Substitutions in a Minibinder Against Bacterial Phosphoglycolate Phosphatase

The target was a bacterial phosphoglycolate phosphatase from Bacillota.

Target sequence: MNTQFKCAIFDLDGTLVNTIDDLGLATDYVLEQYGRTPKWTQADYKKLVGNGAKKLVERAFEHQLSPEQLEEAYAMFKVKYNAVKMDHAHAYPGIQAALDDLKTRGIRLGVVTNKPAEAARGMVEQIFGKDYFDVVIGATDDLPKKPDPTTVRMALKALGCSAKEAMYFGDSDVDMITGRNAGIETIGVSWGFRSFGELFAQHPAAIIDDPSHIPSLF

Starting binder sequence: SDEKLALKLFDKISMKQKRKIYKKQKKEIEEVAKDPELVKEKAEKEAKKVRKLAKKGFDPENPEEREIVFLAYIYLVMKENPKIIIFFKDEN

Folding the sequences together gives this model.
């Protein structure tokens, strides 16, 4: 890693913001509305999250919903999650300081997440402030989700960086695969949802275990 | 597979214990990584030990067993890419 890096792109859930409690709460609520007793632990939810909210709901119901029921449950999830998404969500300790350090160095900052775009924008604005990130890209129906590289490539364009000038941070195998697909230097962060071992197996450029290490990579 | 078995046991080692083992073993791991044939040899040797530990019941509180599992997983993954850089925050 060297001074060629001018941009940093981050996943949201499990990387910048610890969102697992509210994701679990909203999913448990939806399960209860369908007569199910919630059975998933926080550790279970960490394994279910990462491929978008509809996939989270589908997995939580163990693929036992019809296509029509899945659409209903997903719609219900979106309403409930939007209502509770900030109840326990917080930036991981050290993230704010690390991002502030990067900004003082002139590093441009982006967020790329499979979280629905409206929820992602609202969360980022509430925790970090309006316009704090130079670009925030969440999930929409008209864009493919990670591990497809499209949203990361859109972020690079908005930041004015080539893939060689940017570094991508994420906490899951989805992020490691996305970075490989986009040809971007990818850093695994082990404080989030997936284990150090799972990240290591994806051969990232590095794995860090504390947000204070982020600025040292630039 | 040996990698999947090693991962299952590796994840039972706490992060504090992983950091301690890595700090102790970093120099040797880096020297081994320079030689792909040595990485392969180490991975095979340690995988045999992991299979025995899994069969008898891995004890993550046993320091010798933790080190075996840690090294086995690291070398099994490194067979494809020995140049991975690992950063741990020093707790001391």
């Amino acid at each position: 890693m060297n001074t060629q890096f001018k941009c940093a792109i981050f996943d949201l859930d499990g990387t910048l913001v610890n969102t697992i409690d509210d994701l679990g709460l909203a999913t448990d609520y939806v399960l209860e509305q369908y007569g199910r007793t919630p059975k998933w632990t926080q550790a279970d939810y960490k394994k279910l999250v990462g491929n978008g909210a509809k996939k989270l709901v589908e997995r939580a119901f163990e693929h036992q919903l019809s296509p029509e029921q899945l659409e209903e449950a997903y719609a219900m999830f979106k309403v409930k999650y939007n209502a509770v998404k900030m109840d326990h969500a917080h930036a991981y300790p050290g993230i704010q300081a690390a991002l502030d350090d990067l900004k003082t160095r002139g590093i441009r900052l982006g967020v790329v997440t499979n979280k629905p775009a409206e929820a992602a924008r609202g969360m980022v604005e509430q925790i970090f402030g309006k316009d704090y990130f130079d670009v925030v890209i969440g999930a929409t129906d008209d864009l493919p989700k990670k591990p497809d590289p499209t949203t990361v490539r859109m972020a690079l364009k908005a930041l004015g960086c080539s893939a060689k000038e940017a570094m991508y941070f994420g906490d899951s195998d989805v992020d490691m695969i996305t970075g490989r697909n986009a040809g971007i230097e990818t850093i695994g962060v082990s404080w989030g949802f997936r284990s150090f071992g799972e990240l290591f197996a994806q051969h990232p450029a590095a794995i860090i275990d504390d947000p204070s290490h982020i600025p040292s990579l630039f | 597979s040996d990698e999947k078995l090693a991962l299952k046991l590796f994840d039972k080692i706490s992060m504090k214990q992983k950091r301690k083992i890595y700090k102790k073993q970093k120099k040797e791991i880096e020297e081994v990584a320079k030689d792909p044939e040595l990485v392969k040899e180490k991975a095979e040797k340690e995988a045999k030990k992991v299979r025995k530990l899994a069969k008898k019941g891995f004890d993550p509180e046993n320091p010798e067993e933790r080190e075996i599992v840690f090294l086995a997983y690291i070398y099994l993954v490194m067979k494809e890419n020995p140049k991975i850089i690992i950063f741990f925050k020093d707790e001391n």

All structures and binding effects described here were predicted by computation, and none was measured.

1. The first candidate carried E3L in the binder's first helix, and its predicted effect was strongly negative relative to the starting design, the initial reference. E3 had only grazed target A201, yet with leucine the model could not place the binder reliably. So marginal a contact did not explain the loss, although the position may prefer a polar side chain.

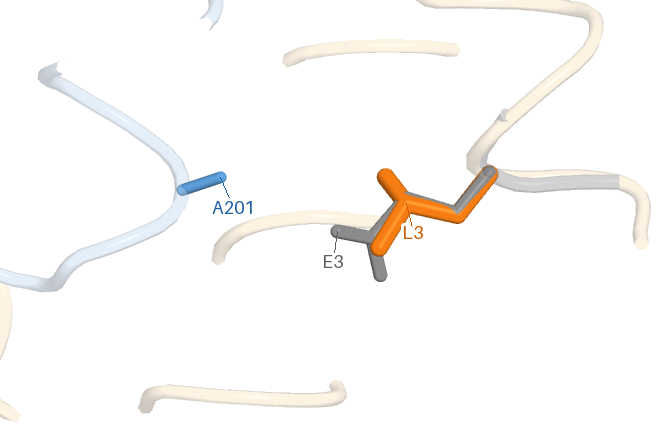
E3L near target A201, with the variant laid onto the earlier design's pose, the old side chain in gray, the new one in orange and target residues in blue. These views use one predicted model apiece and draw its polar contacts as dashes; the text counts only contacts that most of the models share.

2. K89S, in the loop near the binder's C-terminus, made binding much less likely by the model. K89 had lain against target D210 and formed a salt bridge with it, while its backbone hydrogen-bonded to target D209. The candidate had no dependable pose. Serine is short and uncharged, so the loss of a positive group able to reach this acidic loop was a plausible cause.

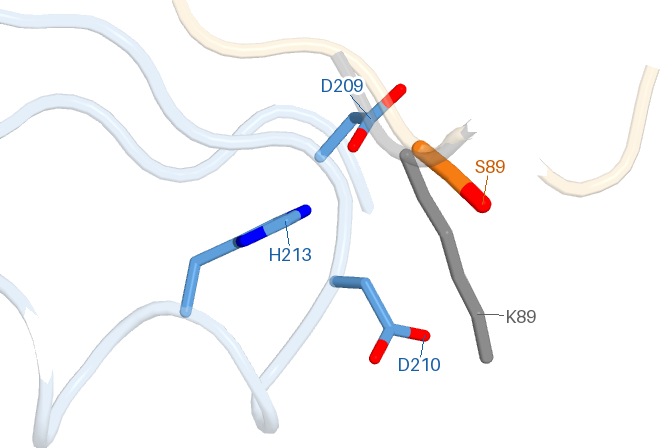
K89S with target D209, D210 and H213.

3. With K12R in the first helix, the predicted effect was neutral. Neither lysine nor arginine made lasting contact with the target, and the exchange preserved the positive charge. Elsewhere, binder F87 lost its contact with target A206 at no evident cost. The reference was kept.

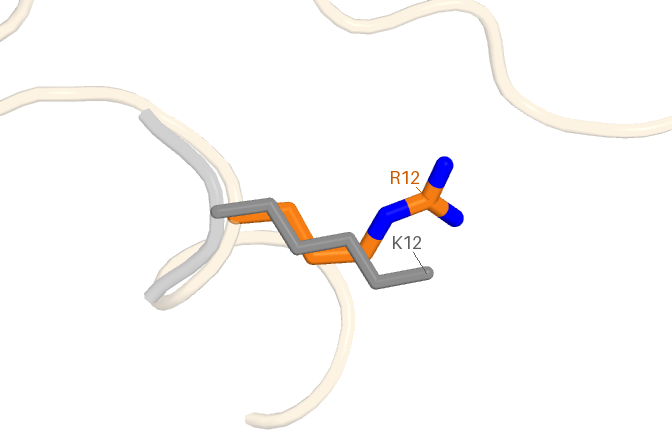
K12R, with no target residue close enough to be drawn.

4. The predicted effect of I86Y, in the binder's strand, was strongly negative. I86 had nestled against target F196 and F200, and the tyrosine candidate settled into no clear binding mode. Isoleucine is compact, nonpolar and well suited to strands. A larger ring bearing a hydroxyl probably could not fit the same space beside the target's phenylalanines.

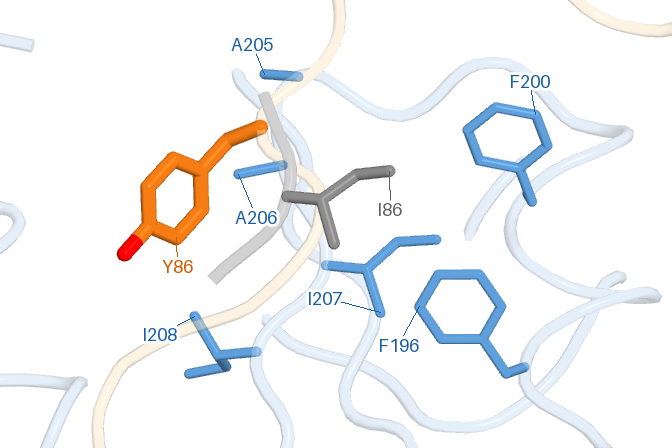
I86Y laid onto the earlier design's pose, with target F196, F200, A205, A206, I207 and I208.

5. Substitution F10V in the first helix left the binder far less likely to bind, by the model. F10 had covered target F196 and G197, whereas no reliable complex emerged with valine. Glycine has no side chain and leaves a stretch of helix backbone open, which a flat ring can cover. Valine presumably lacked the reach and surface to do so, and it is also a poorer helix former.

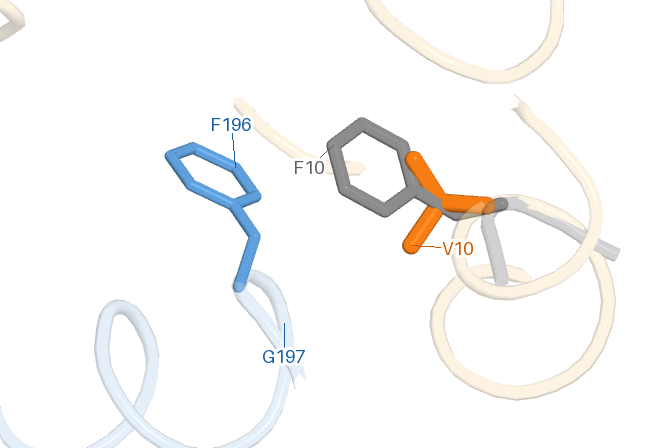
F10V with target F196 and G197.

6. L7M, about a turn earlier in the same helix, had a large negative predicted effect. L7 had rested on target G197, and with methionine the binder's position became uncertain. Both side chains are hydrophobic, so hydrophobicity alone appeared insufficient. The branched shape of leucine may have fitted this surface better than a longer, more flexible chain.

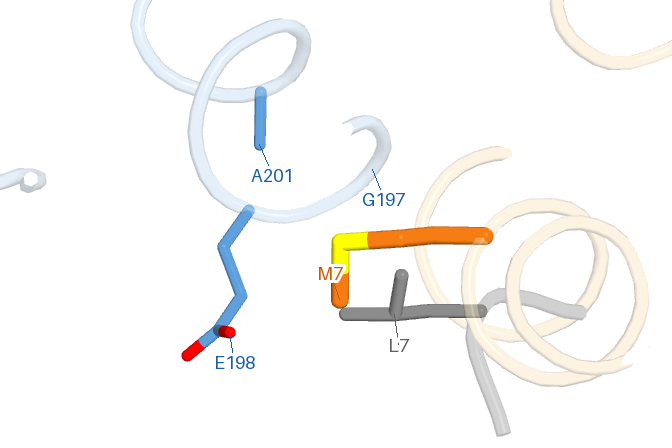
L7M with target G197, E198 and A201.

7. By the model, the F87D candidate was much less likely to bind. F87, in the binder's strand, had lain against target A206, I208 and L217, and its backbone had hydrogen-bonded to that of target I207, pairing the strands of the two proteins. Aspartate gave no trustworthy pose. It probably left the nonpolar patch uncovered and brought a charge to a surface that could not compensate for it.

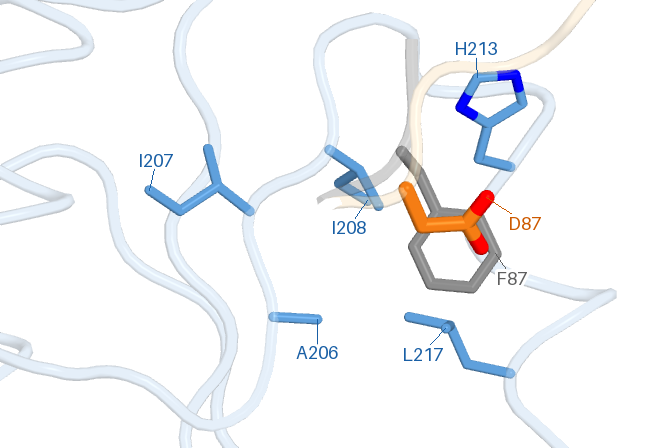
F87D laid onto the earlier design's pose, with target A206, I207, I208, H213 and L217.

8. For F10M the predicted effect was negative, though less severe than for F10V. The phenylalanine's contacts with target F196 and G197 again gave way to an uncertain pose. Methionine is longer than valine and more at home in a helix, which may have softened the loss, but it offers no flat aromatic face. The starting design remained the reference.

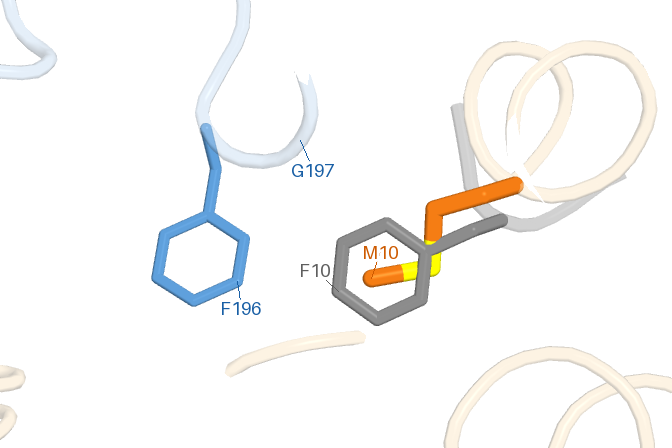
F10M with target F196 and G197.

9. Y73F, in the binder's fourth helix, made binding more likely by the model. Y73 had contacted target G197 and F200 and hydrogen-bonded to the G197 backbone. F73 gave up that bond, kept the nonpolar contacts and also reached target A201, while binder F87 lost contact with target A206. A hydrogen bond at an interface must repay the cost of removing water from its partners, and here a wholly nonpolar ring seemed the better fit. This candidate became the reference.

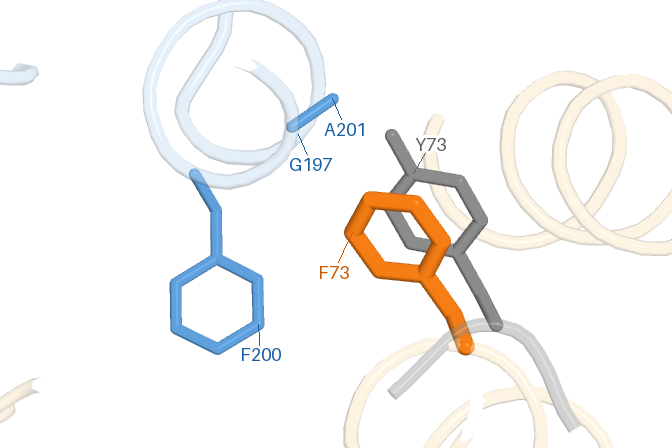
Y73F with target G197, F200 and A201.

10. Adding V77I to the new reference had a strongly negative predicted effect. V77, a turn beyond F73 in the fourth helix, had sat against target F200, A201 and H203. With isoleucine the model found no convincing arrangement of the complex. The substitution added only a methylene group, which suggested that valine already filled the available space. V77 was retained.

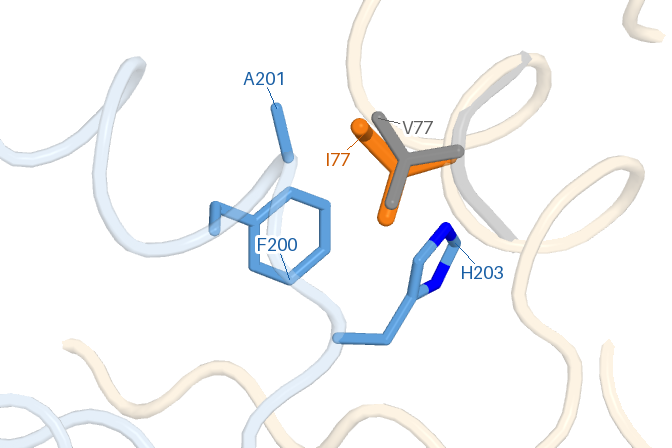
V77I laid onto the earlier design's pose, with target F200, A201 and H203.

11. The predicted effect of M78Y, also in the fourth helix, was positive. M78 had merely brushed target F200, whereas Y78 made substantial contact with it, and binder F87 regained its contact with target A206. The broad tyrosine ring probably covered a part of F200 that methionine had left open. The reference now carried Y73F + M78Y.

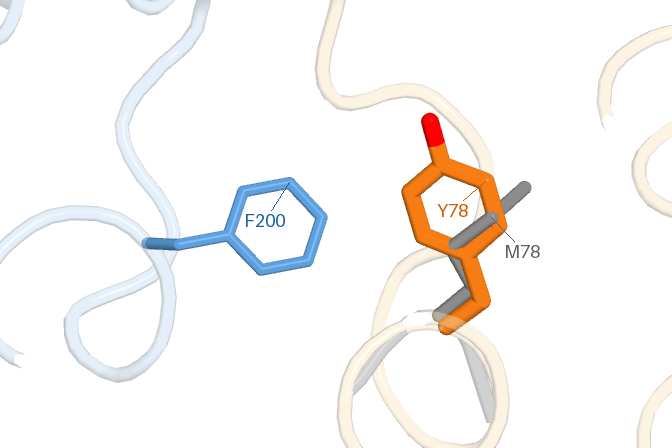
M78Y with target F200.

12. With K18I in the second helix, the binder was more likely to bind, by the model. Neither lysine nor isoleucine engaged the target consistently, and the only change noted at the interface was that binder I86 lost a contact with target I207. The contacts therefore did not account for the gain. An effect on the binder's own packing was possible but not demonstrated. K18I joined the earlier substitutions in the reference.

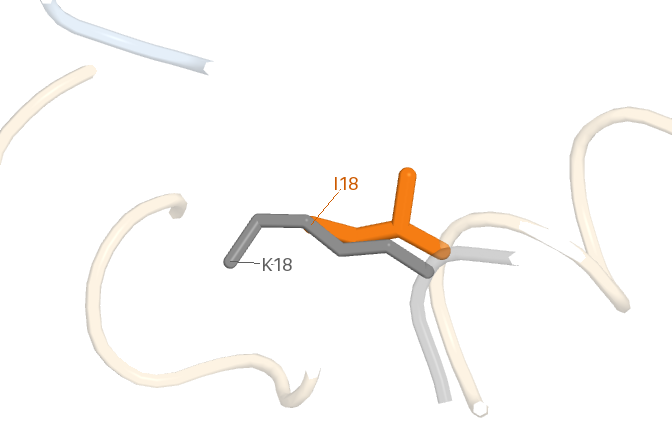
K18I, with no target residue close enough to be drawn.

13. E3Q left the predicted likelihood of binding essentially unchanged. Glutamine skimmed target A201 just as glutamate had, so the negative charge appeared dispensable. Together with E3L, which was tested on an earlier reference, this suggested that a polar side chain mattered more here than a charged one. The reference kept E3.

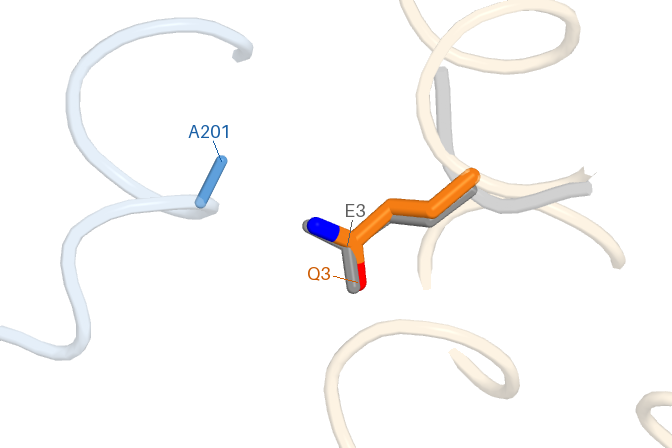
E3Q with target A201.

14. Substitution P63E in the fourth helix had no appreciable predicted effect. Neither residue maintained contact with the target, which was probably why so large a change in backbone freedom and charge was tolerated. It was not carried forward.

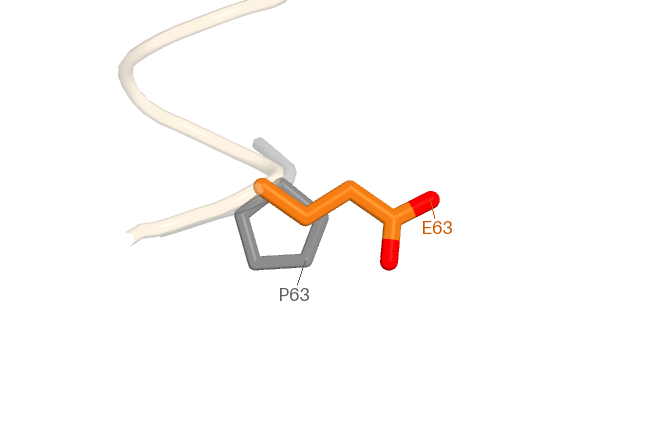
P63E, with no target residue close enough to be drawn.

15. F10K made the binder far less likely to bind, by the model. Whereas F10 had covered target F196 and G197, lysine made only glancing contact with F196. Binder D11 lost its hydrogen bond to target S195, and binder F73 its contact with target A201. D11 also ceased to lie near the like charge of target E198, but any relief was evidently outweighed. As with valine and methionine, the likely cause was the missing aromatic ring, whose loss here seemed to loosen neighboring contacts too.

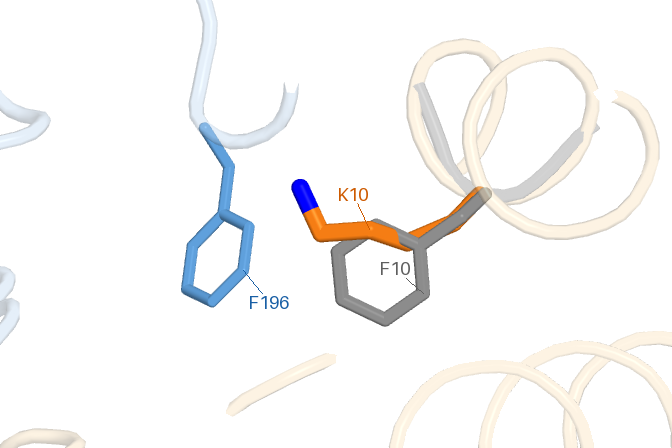
F10K with target F196, with the old binder laid onto the new pose.

The best design was candidate 12, carrying K18I + Y73F + M78Y. By the model, it was far more likely to bind than the starting design, and its interface was predicted with confidence.

Final binder sequence: SDEKLALKLFDKISMKQIRKIYKKQKKEIEEVAKDPELVKEKAEKEAKKVRKLAKKGFDPENPEEREIVFLAFIYLVYKENPKIIIFFKDEN

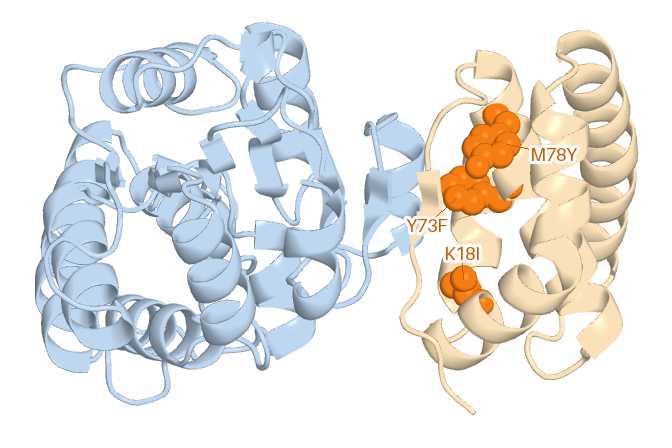
The whole final complex, with the target in pale blue, the binder in pale orange and the side chains that differ from the start as orange spheres.

Against this target, the predictions favored closely fitted nonpolar side chains over the helix bearing F196, G197, F200 and A201. On the binder, this meant leucine at 7, phenylalanine at 10 and 73, valine at 77, tyrosine at 78 and isoleucine at 86. They also favored a binder strand paired with the target's backbone around I207, with F87 covering target A206, I208 and L217, and a positive side chain at binder position 89 to meet target D210. Binder D11 and R19 supplied polar contacts with target S195 and D209, but neither was varied. Isoleucine was preferred to lysine at binder position 18, for reasons the contacts did not reveal.

The predictions disfavored removing the ring at binder position 10, adding bulk at 77 or 86, placing an acidic residue at 87 and exchanging the lysine at 89 for a short neutral residue. Even methionine at 7, or leucine at the peripheral position 3, carried a large predicted cost. The modelled gains at the interface came from extending nonpolar contact around target F200 and A201 while leaving the snugly fitted positions intact.